Side-chain edits in an antibody Fv modelled against ribosomal protein bS18

A surface that mixes charged side chains, nonpolar groups and exposed backbone poses a chemical problem: a binder must displace water without leaving polar groups unpartnered. The bacterial small ribosomal subunit protein bS18 presents such a site across its helices and loops. All structures and binding outcomes here are computed predictions, not measurements.

Target sequence: MAKTGYRRFRPRVKVCYFCKEKIEEIDYKDVETLKKFLTPRGKILPRRNTGVCAKHQRQLARAIKRAREMALLPYIVY

Starting Fv: VH: EVQLVESGGGLVQPGGSLRLSCAASGFTYNTFTTNWVRQAPGKGLEWVGQIAIFGDFSTTHYAESVKGRFTISRDDSKNSLYLQMNSLKTEDTAVYYCARREFSKGILREYWGQGTTVTVSS VL: DIVMTQTPLSLSVTPGQPASISCKSSQSLQDSDGHLFLNWVLQKPGQSPQRLIYEASKRDSGVPDRFSGSGSGTDFTLKISRVEAEDVGVYYCMQVGGGWTFGQGTKLEIK

Computed backbone of the complex, before any changes:
């Protein structure tokens, strides 16, 4: 369990970050935004932890995949 | 102000080894990608390899012509990246650049060092 | 592996006249979302390369608006509407999807 509890993302209200910010298209080059939705080892956080809506979760997954392909983010290593 | 400085170039015989450095200053060391690019005398630009850094994780990727001979590594304490070049050949003679990409202030920024010269000759 | 082909390889231009450089890739540089993975880089004499155009058509900071990039898929063009003396150097197109690949370069000289 992390020092602040295990809930780094502990939404009592599941508000999609991208809907709230009125982001229509997720930019794969914006790694500063993408990393908010990654573990410290670069794994995509599940929707229940982030509150990202289904639509944006699909875009986010594509954006993260593309950022890895473009070498803007490393691939996950287990 | 941000700066990249390559160093470690020199004259080396075929079969020898050399380590180049790409020293970064003024950057936040967190998430970025650095590419090594070389330019043989009178020739065009050729990609050598890259390292993508995400905190403590990184991945590397190399051009086929150098795979198995060249290795990119990191030294966080010196804000530096290294290109270890082994089993050098005359065709590795070039100016070597490091080029860094990072997202900052809404833009994917790109920075180049001034280059360091490697000469592989008997 | 992606091959990038530039034409012409050398270009001599009277100051004030337009210039155009073509770049063709062996594979599409456009993803399913329409993103373009094509940059243009200029290397002035005695200098390091510097990015000029990214995403095929977007000028980097400080690049004069006489430079324009266009194209999609496998065919791309860099245009200079009025060539100036400071524009001399070698222009490279490059793909940036993963590892990088450069075209052969186009040397621009003033006539």
């Amino acid at each position: 369990m992390a020092k602040t509890g295990y809930r780094r993302f502990r939404p009592r209200v599941k508000v999609c970050y991208f809907c709230k910010e009125k982001i229509e298209e997720i930019d794969y080059k914006d790694v500063e935004t993408l990393k908010k939705f990654l573990t410290p080892r670069g794994k995509i956080l599940p929707r229940r932890n982030t509150g990202v809506c289904a639509k944006h979760q699909r875009q986010l997954a594509r954006a993260i995949k593309r950022a890895r392909e473009m070498a803007l983010l490393p691939y996950i290593v287990y | 102000e941000v700066q990249l400085v390559e160093s470690g170039g020199g004259l080396v015989q075929p079969g020898g080894s050399l380590r180049l450095s790409c020293a970064a200053s003024g950057f936040t060391y967190n998430t970025f990608t650095t590419n090594w690019v070389r330019q043989a005398p009178g020739k065009g630009l050729e990609w050598v390899g890259q390292i993508a850094i995400f905190g403590d994780f990184s991945t590397t990727h190399y051009a086929e012509s150098v795979k198995g001979r060249f290795t990119i590594s990191r030294d966080d304490s010196k804000n530096s990246l290294y290109l270890q070049m082994n089993s050098l050949k005359t065709e590795d003679t070039a100016v070597y650049y490091c080029a860094r990409r990072e997202f900052s202030k809404g833009i994917l920024r790109e920075y180049w060092g001034q280059g360091t010269t490697v000469t592989v000759s008997s | 592996d992606i091959v990038m082909t530039q034409t012409p390889l050398s270009l001599s231009v009277t100051p004030g006249q337009p210039a155009s450089i073509s770049c063709k890739s062996s594979q599409s540089l456009q993803d399913s979302d329409g993103h373009l993975f094509l940059n243009w880089v200029l290397q002035k004499p005695g200098q390091s390369p510097q990015r000029l155009i990214y995403e095929a058509s977007k000028r980097d900071s400080g690049v004069p608006d006489r430079f324009s990039g266009s194209g999609s898929g496998t065919d791309f063009t860099l245009k200079i509407s009025r060539v100036e003396a400071e524009d001399v150097g070698v222009y490279y197109c490059m793909q940036v999807g993963g590892g990088w690949t450069f075209g052969q370069g186009t040397k621009l000289e003033i006539k």

Numbering is sequential along each chain. H: and L: mark the binder's heavy and light chains, and unprefixed residues belong to the target. Each design is made from, and compared with, the current lead. Initially this is the starting Fv, whose placement is too uncertain to assign contacts.

The first design puts tyrosine in place of H:Phe103 in CDR-H3 and glutamate in place of L:Asp33 in CDR-L1. It ranks lower. Its placement remains uncertain, and the effects of the added hydroxyl and the longer acid cannot be separated.

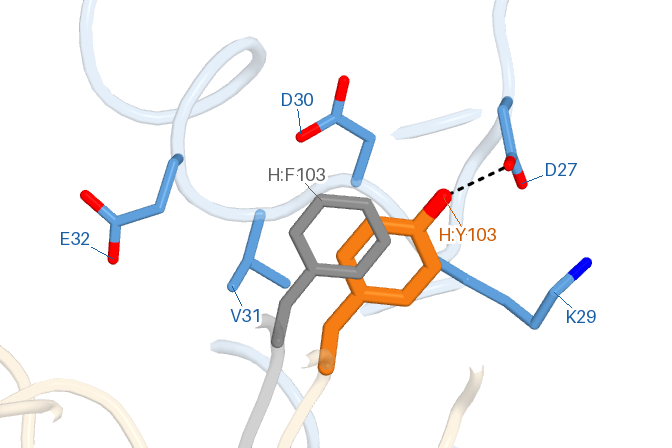
Tyrosine (orange) in place of H:Phe103 (gray), with target residues Asp27, Lys29, Asp30, Val31 and Glu32 in blue. In every panel, a dashed line is a polar contact in that particular model; the discussion ignores those that don't recur across predictions.

Tryptophan in place of H:Ala52 exchanges a methyl group in CDR-H2 for a bulky aromatic. Computed binding goes down, with no reliable contacts to explain why.

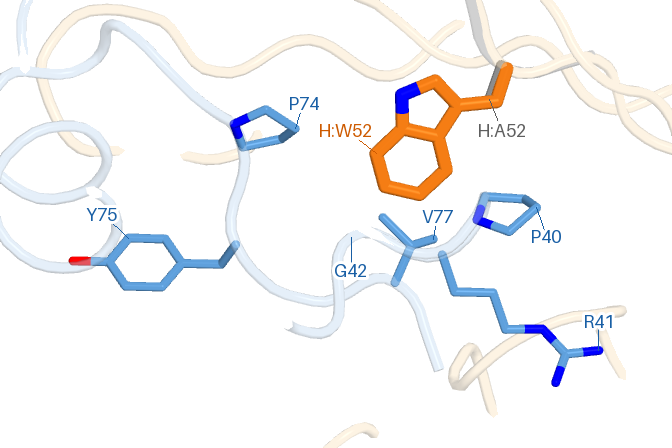
Tryptophan in place of H:Ala52 near Pro40, Arg41 and Pro74, with the earlier binder overlaid on the new pose.

The next design pairs that tryptophan with serine in place of H:Asn30 in CDR-H1. The combination is predicted to be harmful, and the Fv still lacks a settled position.

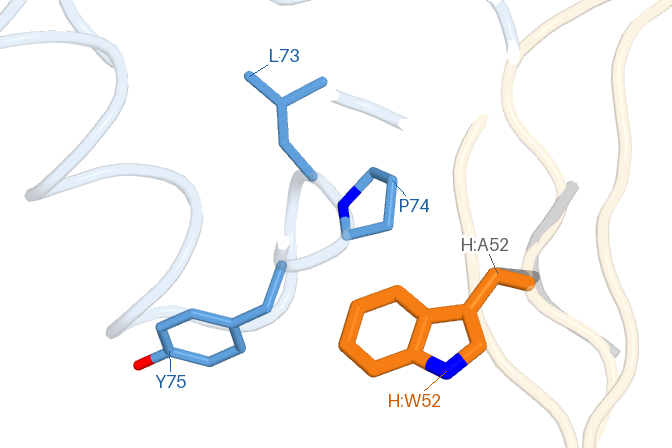
Tryptophan in place of H:Ala52 near Leu73, Pro74 and Tyr75, with the earlier binder overlaid on the new pose.

Phenylalanine in place of H:Thr59 makes a small polar CDR-H2 residue aromatic. Predicted affinity decreases, and the model is too uncertain to suggest a cause.

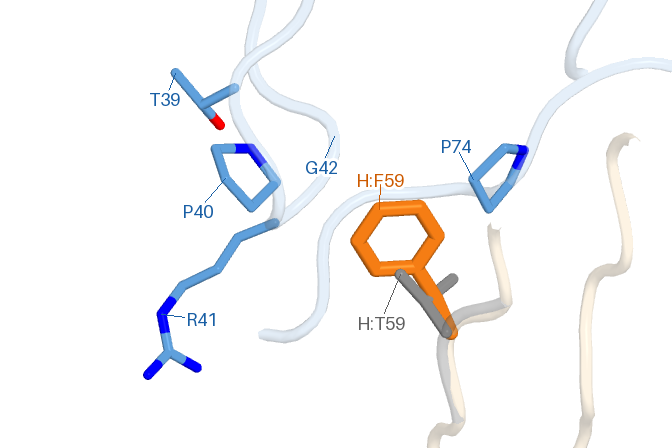
Phenylalanine in place of H:Thr59 near Thr39, Pro40 and Arg41, with the earlier binder overlaid on the new pose.

Tyrosine in place of H:Phe57 adds a hydroxyl to a CDR-H2 ring. The edit is predicted to be harmless, but it leaves the placement unresolved and is not kept.

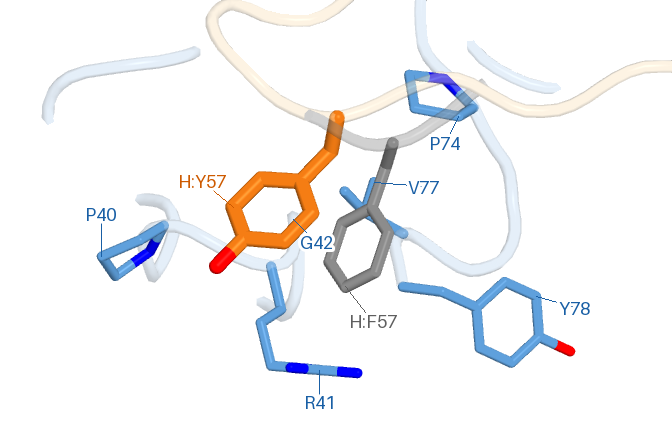
Tyrosine in place of H:Phe57, beside Arg41, Pro74 and Val77.

In CDR-H1, leucine in place of H:Thr31 trades a hydroxyl for nonpolar bulk. The design ranks lower, again without interpretable contacts, and the starting Fv remains the current lead.

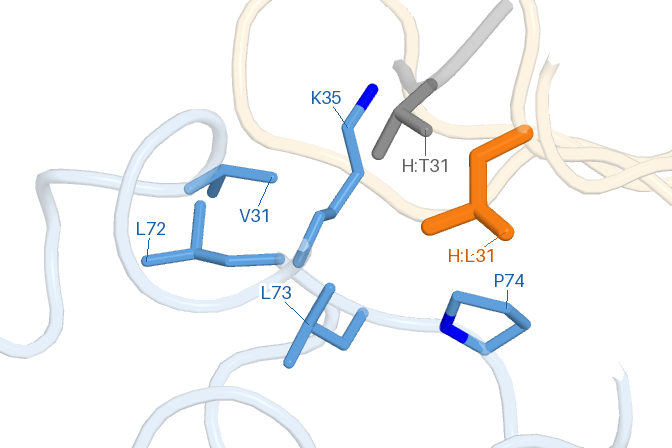
Leucine in place of H:Thr31, beside Val31, Lys35 and Leu72.

Glycine in place of H:Phe103 removes a CDR-H3 side chain altogether. Predicted affinity increases greatly, and this design becomes the current lead. The Fv now has a well-defined position, with the glycine just grazing Lys29, Val31 and Leu72. Since it contributes so little contact, the likely explanation is relief of crowding or greater backbone freedom, neither of which the earlier tyrosine offers.

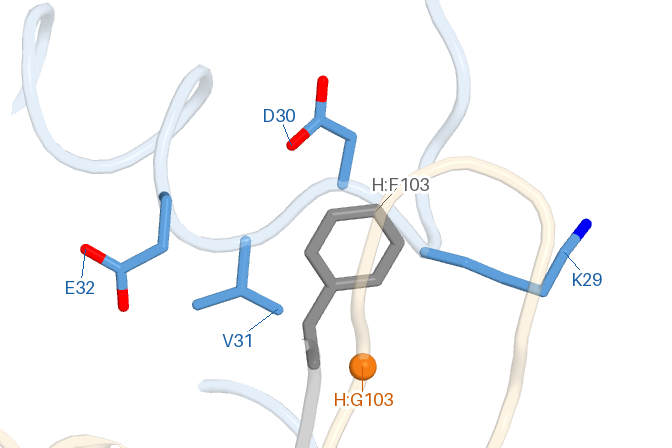
Glycine in place of H:Phe103, beside Lys29, Asp30, Val31 and Glu32.

Serine in place of L:His35 alters a CDR-L1 residue that rests against Tyr28 and Arg66 and hydrogen-bonds to the latter. Computed binding goes down sharply. Serine keeps both interactions with Arg66 but loses Tyr28, while H:Lys105 leaves Asp30. This suggests that a hydrogen bond here cannot make up for the missing ring.

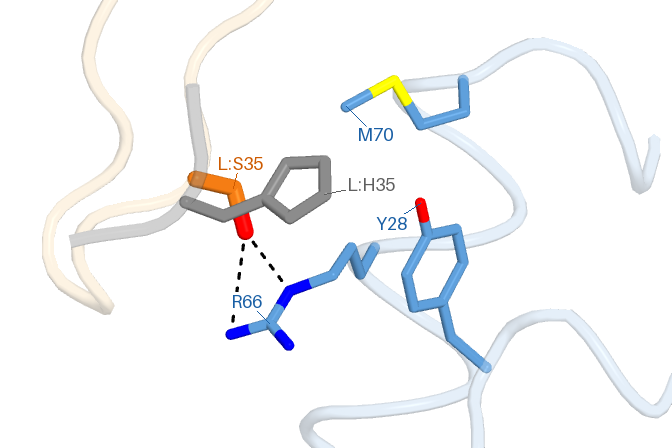
Serine in place of L:His35, beside Tyr28, Arg66 and Met70.

Glycine in place of H:Phe54 removes a CDR-H2 ring that touches Lys35, Leu38, Pro40, Arg41, Gly42, Leu73 and Pro74. The design ranks about the same and is not adopted. Glycine only brushes Pro74. Elsewhere, H:Ala52 meets Ala71, H:Lys105 exchanges packing against Asp30 for a backbone hydrogen bond, and H:Gly106 loses its bond to Asp27. These shifts may compensate, but they do not clearly explain why the ring is dispensable.

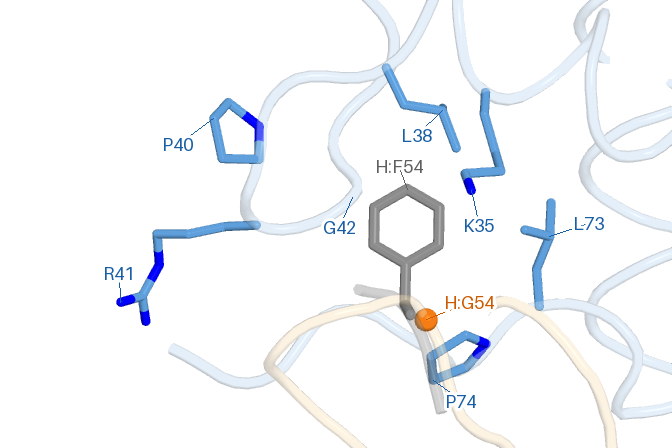
Glycine in place of H:Phe54, beside Lys35, Leu38, Pro40 and Pro74.

Another design combines glutamine in place of H:Asn30, which hydrogen-bonds to Lys35, with leucine in place of L:Glu55, which reaches from CDR-L2 to contact and hydrogen-bond with Tyr28. Predicted affinity decreases steeply, and the Fv can no longer be placed reliably. Leucine cannot make the side-chain bond and glutamine may overshoot its partner, so either or both could be responsible.

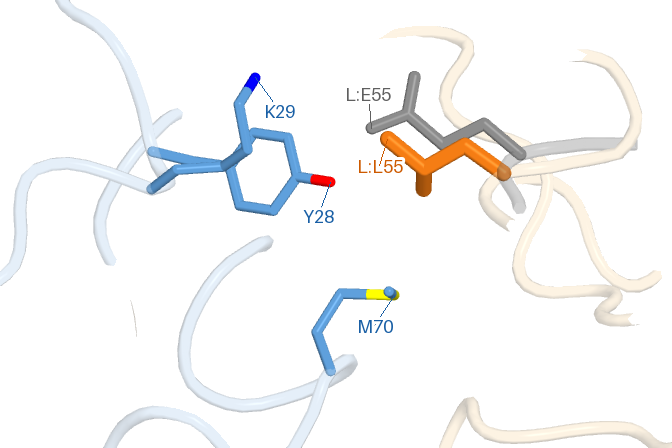
Leucine in place of L:Glu55 near Tyr28, Lys29 and Met70, with the variant overlaid on the earlier pose.

Glutamine in place of L:Asp33 neutralizes a residue that forms salt bridges with Arg62 and Arg66. The edit is predicted to be harmful. Glutamine still touches both arginines and hydrogen-bonds to Arg66, while H:Leu108 loses contact with Lys29. A neutral amide probably complements this positive stretch of helix less well than a carboxylate.

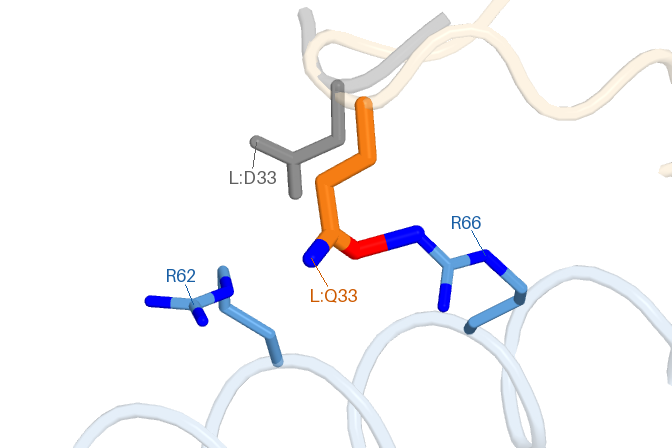
Glutamine in place of L:Asp33, beside Arg62 and Arg66.

Glutamine in place of H:Ile107, a CDR-H3 residue that skims Lys29, comes together with phenylalanine in place of L:His35, the partner of Tyr28 and Arg66. Computed binding goes up, and both edits enter the current lead. Glutamine likewise only skims Lys29. Phenylalanine gives up the hydrogen bond but lies against Tyr28, Arg66 and now Met70. Broader ring packing is a plausible cause, consistent with the serine result, although neither edit is tested alone.

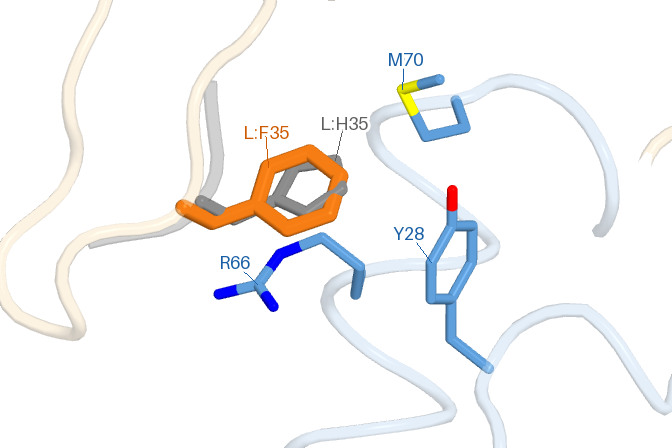
Phenylalanine in place of L:His35, beside Tyr28, Arg66 and Met70.

Isoleucine in place of H:Ala52 enlarges a residue with no consistent target contact. The design ranks higher and becomes the current lead. Isoleucine settles against Ala71, Leu73 and Pro74, although H:Thr33 stops packing against Ala71 and H:Arg101 loses its hydrogen bond to the Met70 backbone. A medium aliphatic group appears to suit this nonpolar loop. Tryptophan, tested only before the H:Gly103 edit, may be too large.

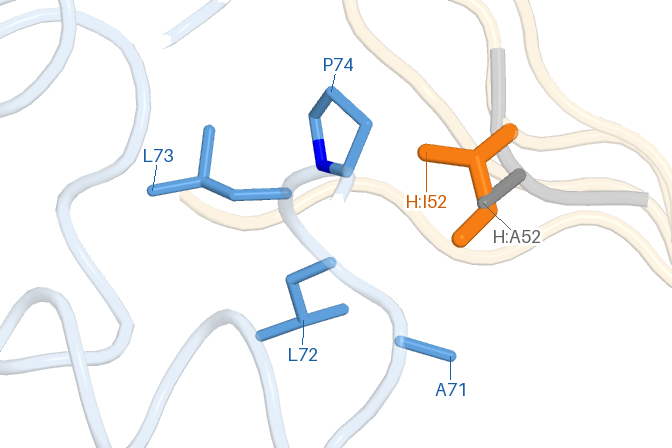
Isoleucine in place of H:Ala52, beside Ala71, Leu72, Leu73 and Pro74.

Tryptophan in place of H:Phe54 expands the ring now touching Lys35, Leu38, Pro40, Gly42, Leu73 and Pro74. Predicted affinity decreases. Tryptophan retains those neighbours and adds a hydrogen bond to the Pro40 backbone. Meanwhile H:Thr33 regains its Ala71 packing, H:Phe57 moves from Pro74 to Val77, and L:Lys58 approaches the similarly charged Lys29. Accommodating the larger ring may cost more than the new contacts return.

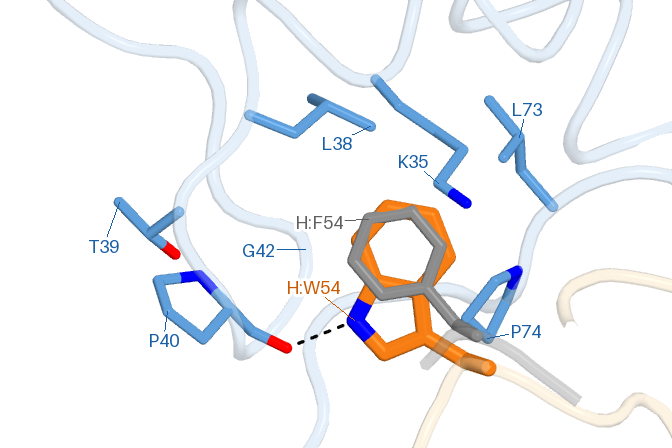
Tryptophan in place of H:Phe54, beside Leu38, Pro40, Leu73 and Pro74.

Glycine in place of H:Ser104 trims a CDR-H3 residue that hydrogen-bonds to Lys29, backbone to backbone. Computed binding is essentially unchanged, and serine stays. The bond persists with glycine, suggesting that the side chain contributes little.

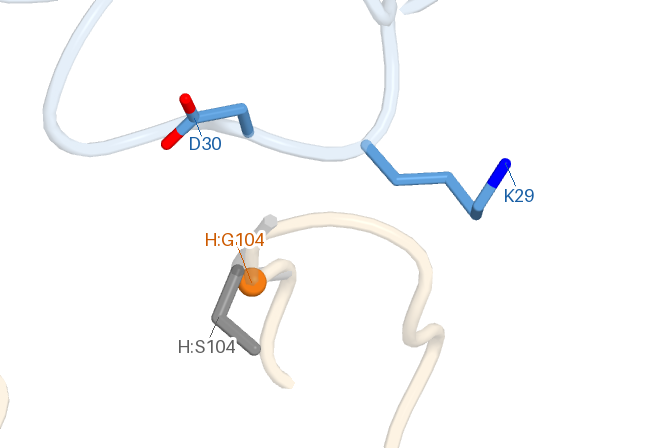
Glycine in place of H:Ser104, beside Lys29 and Asp30.

The best design overall carries H:Ile52, H:Gly103, H:Gln107 and L:Phe35. It ranks far higher than the starting Fv, and its interface is modelled with confidence.

Final Fv: VH: EVQLVESGGGLVQPGGSLRLSCAASGFTYNTFTTNWVRQAPGKGLEWVGQIIIFGDFSTTHYAESVKGRFTISRDDSKNSLYLQMNSLKTEDTAVYYCARREGSKGQLREYWGQGTTVTVSS VL: DIVMTQTPLSLSVTPGQPASISCKSSQSLQDSDGFLFLNWVLQKPGQSPQRLIYEASKRDSGVPDRFSGSGSGTDFTLKISRVEAEDVGVYYCMQVGGGWTFGQGTKLEIK

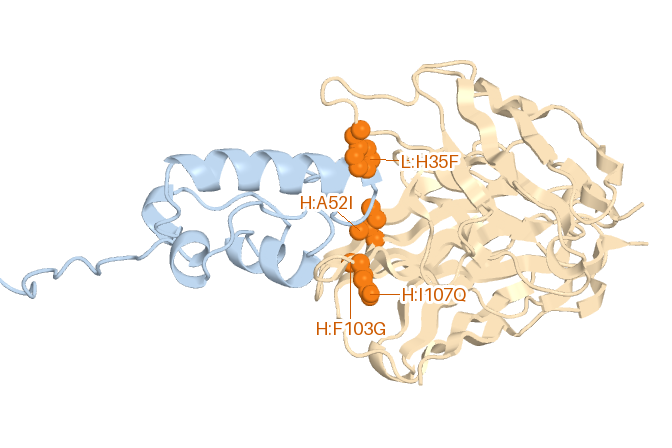
The final complex, with the target pale blue, the binder pale orange and side chains that differ from the start as orange spheres.

Against this target, the predictions favor glycine over an aromatic at H:103, with nearby CDR-H3 backbone hydrogen-bonding to Asp27 and Lys29. They favor a medium aliphatic side chain at H:52 against Ala71, Leu73 and Pro74, aspartate at L:33 facing Arg66, and a ring at L:35, probably a nonpolar one, against Tyr28, Arg66 and Met70. The hydrogen bonds from H:Asn30 to Lys35 and from L:Glu55 to Tyr28 seem worth preserving, though their separate contributions are unresolved. The predictions disfavor tryptophan at H:52 or H:54, serine at L:35 and a neutral amide at L:33. Extensive contact alone is a poor guide, since H:54 ranks about equally as phenylalanine or glycine.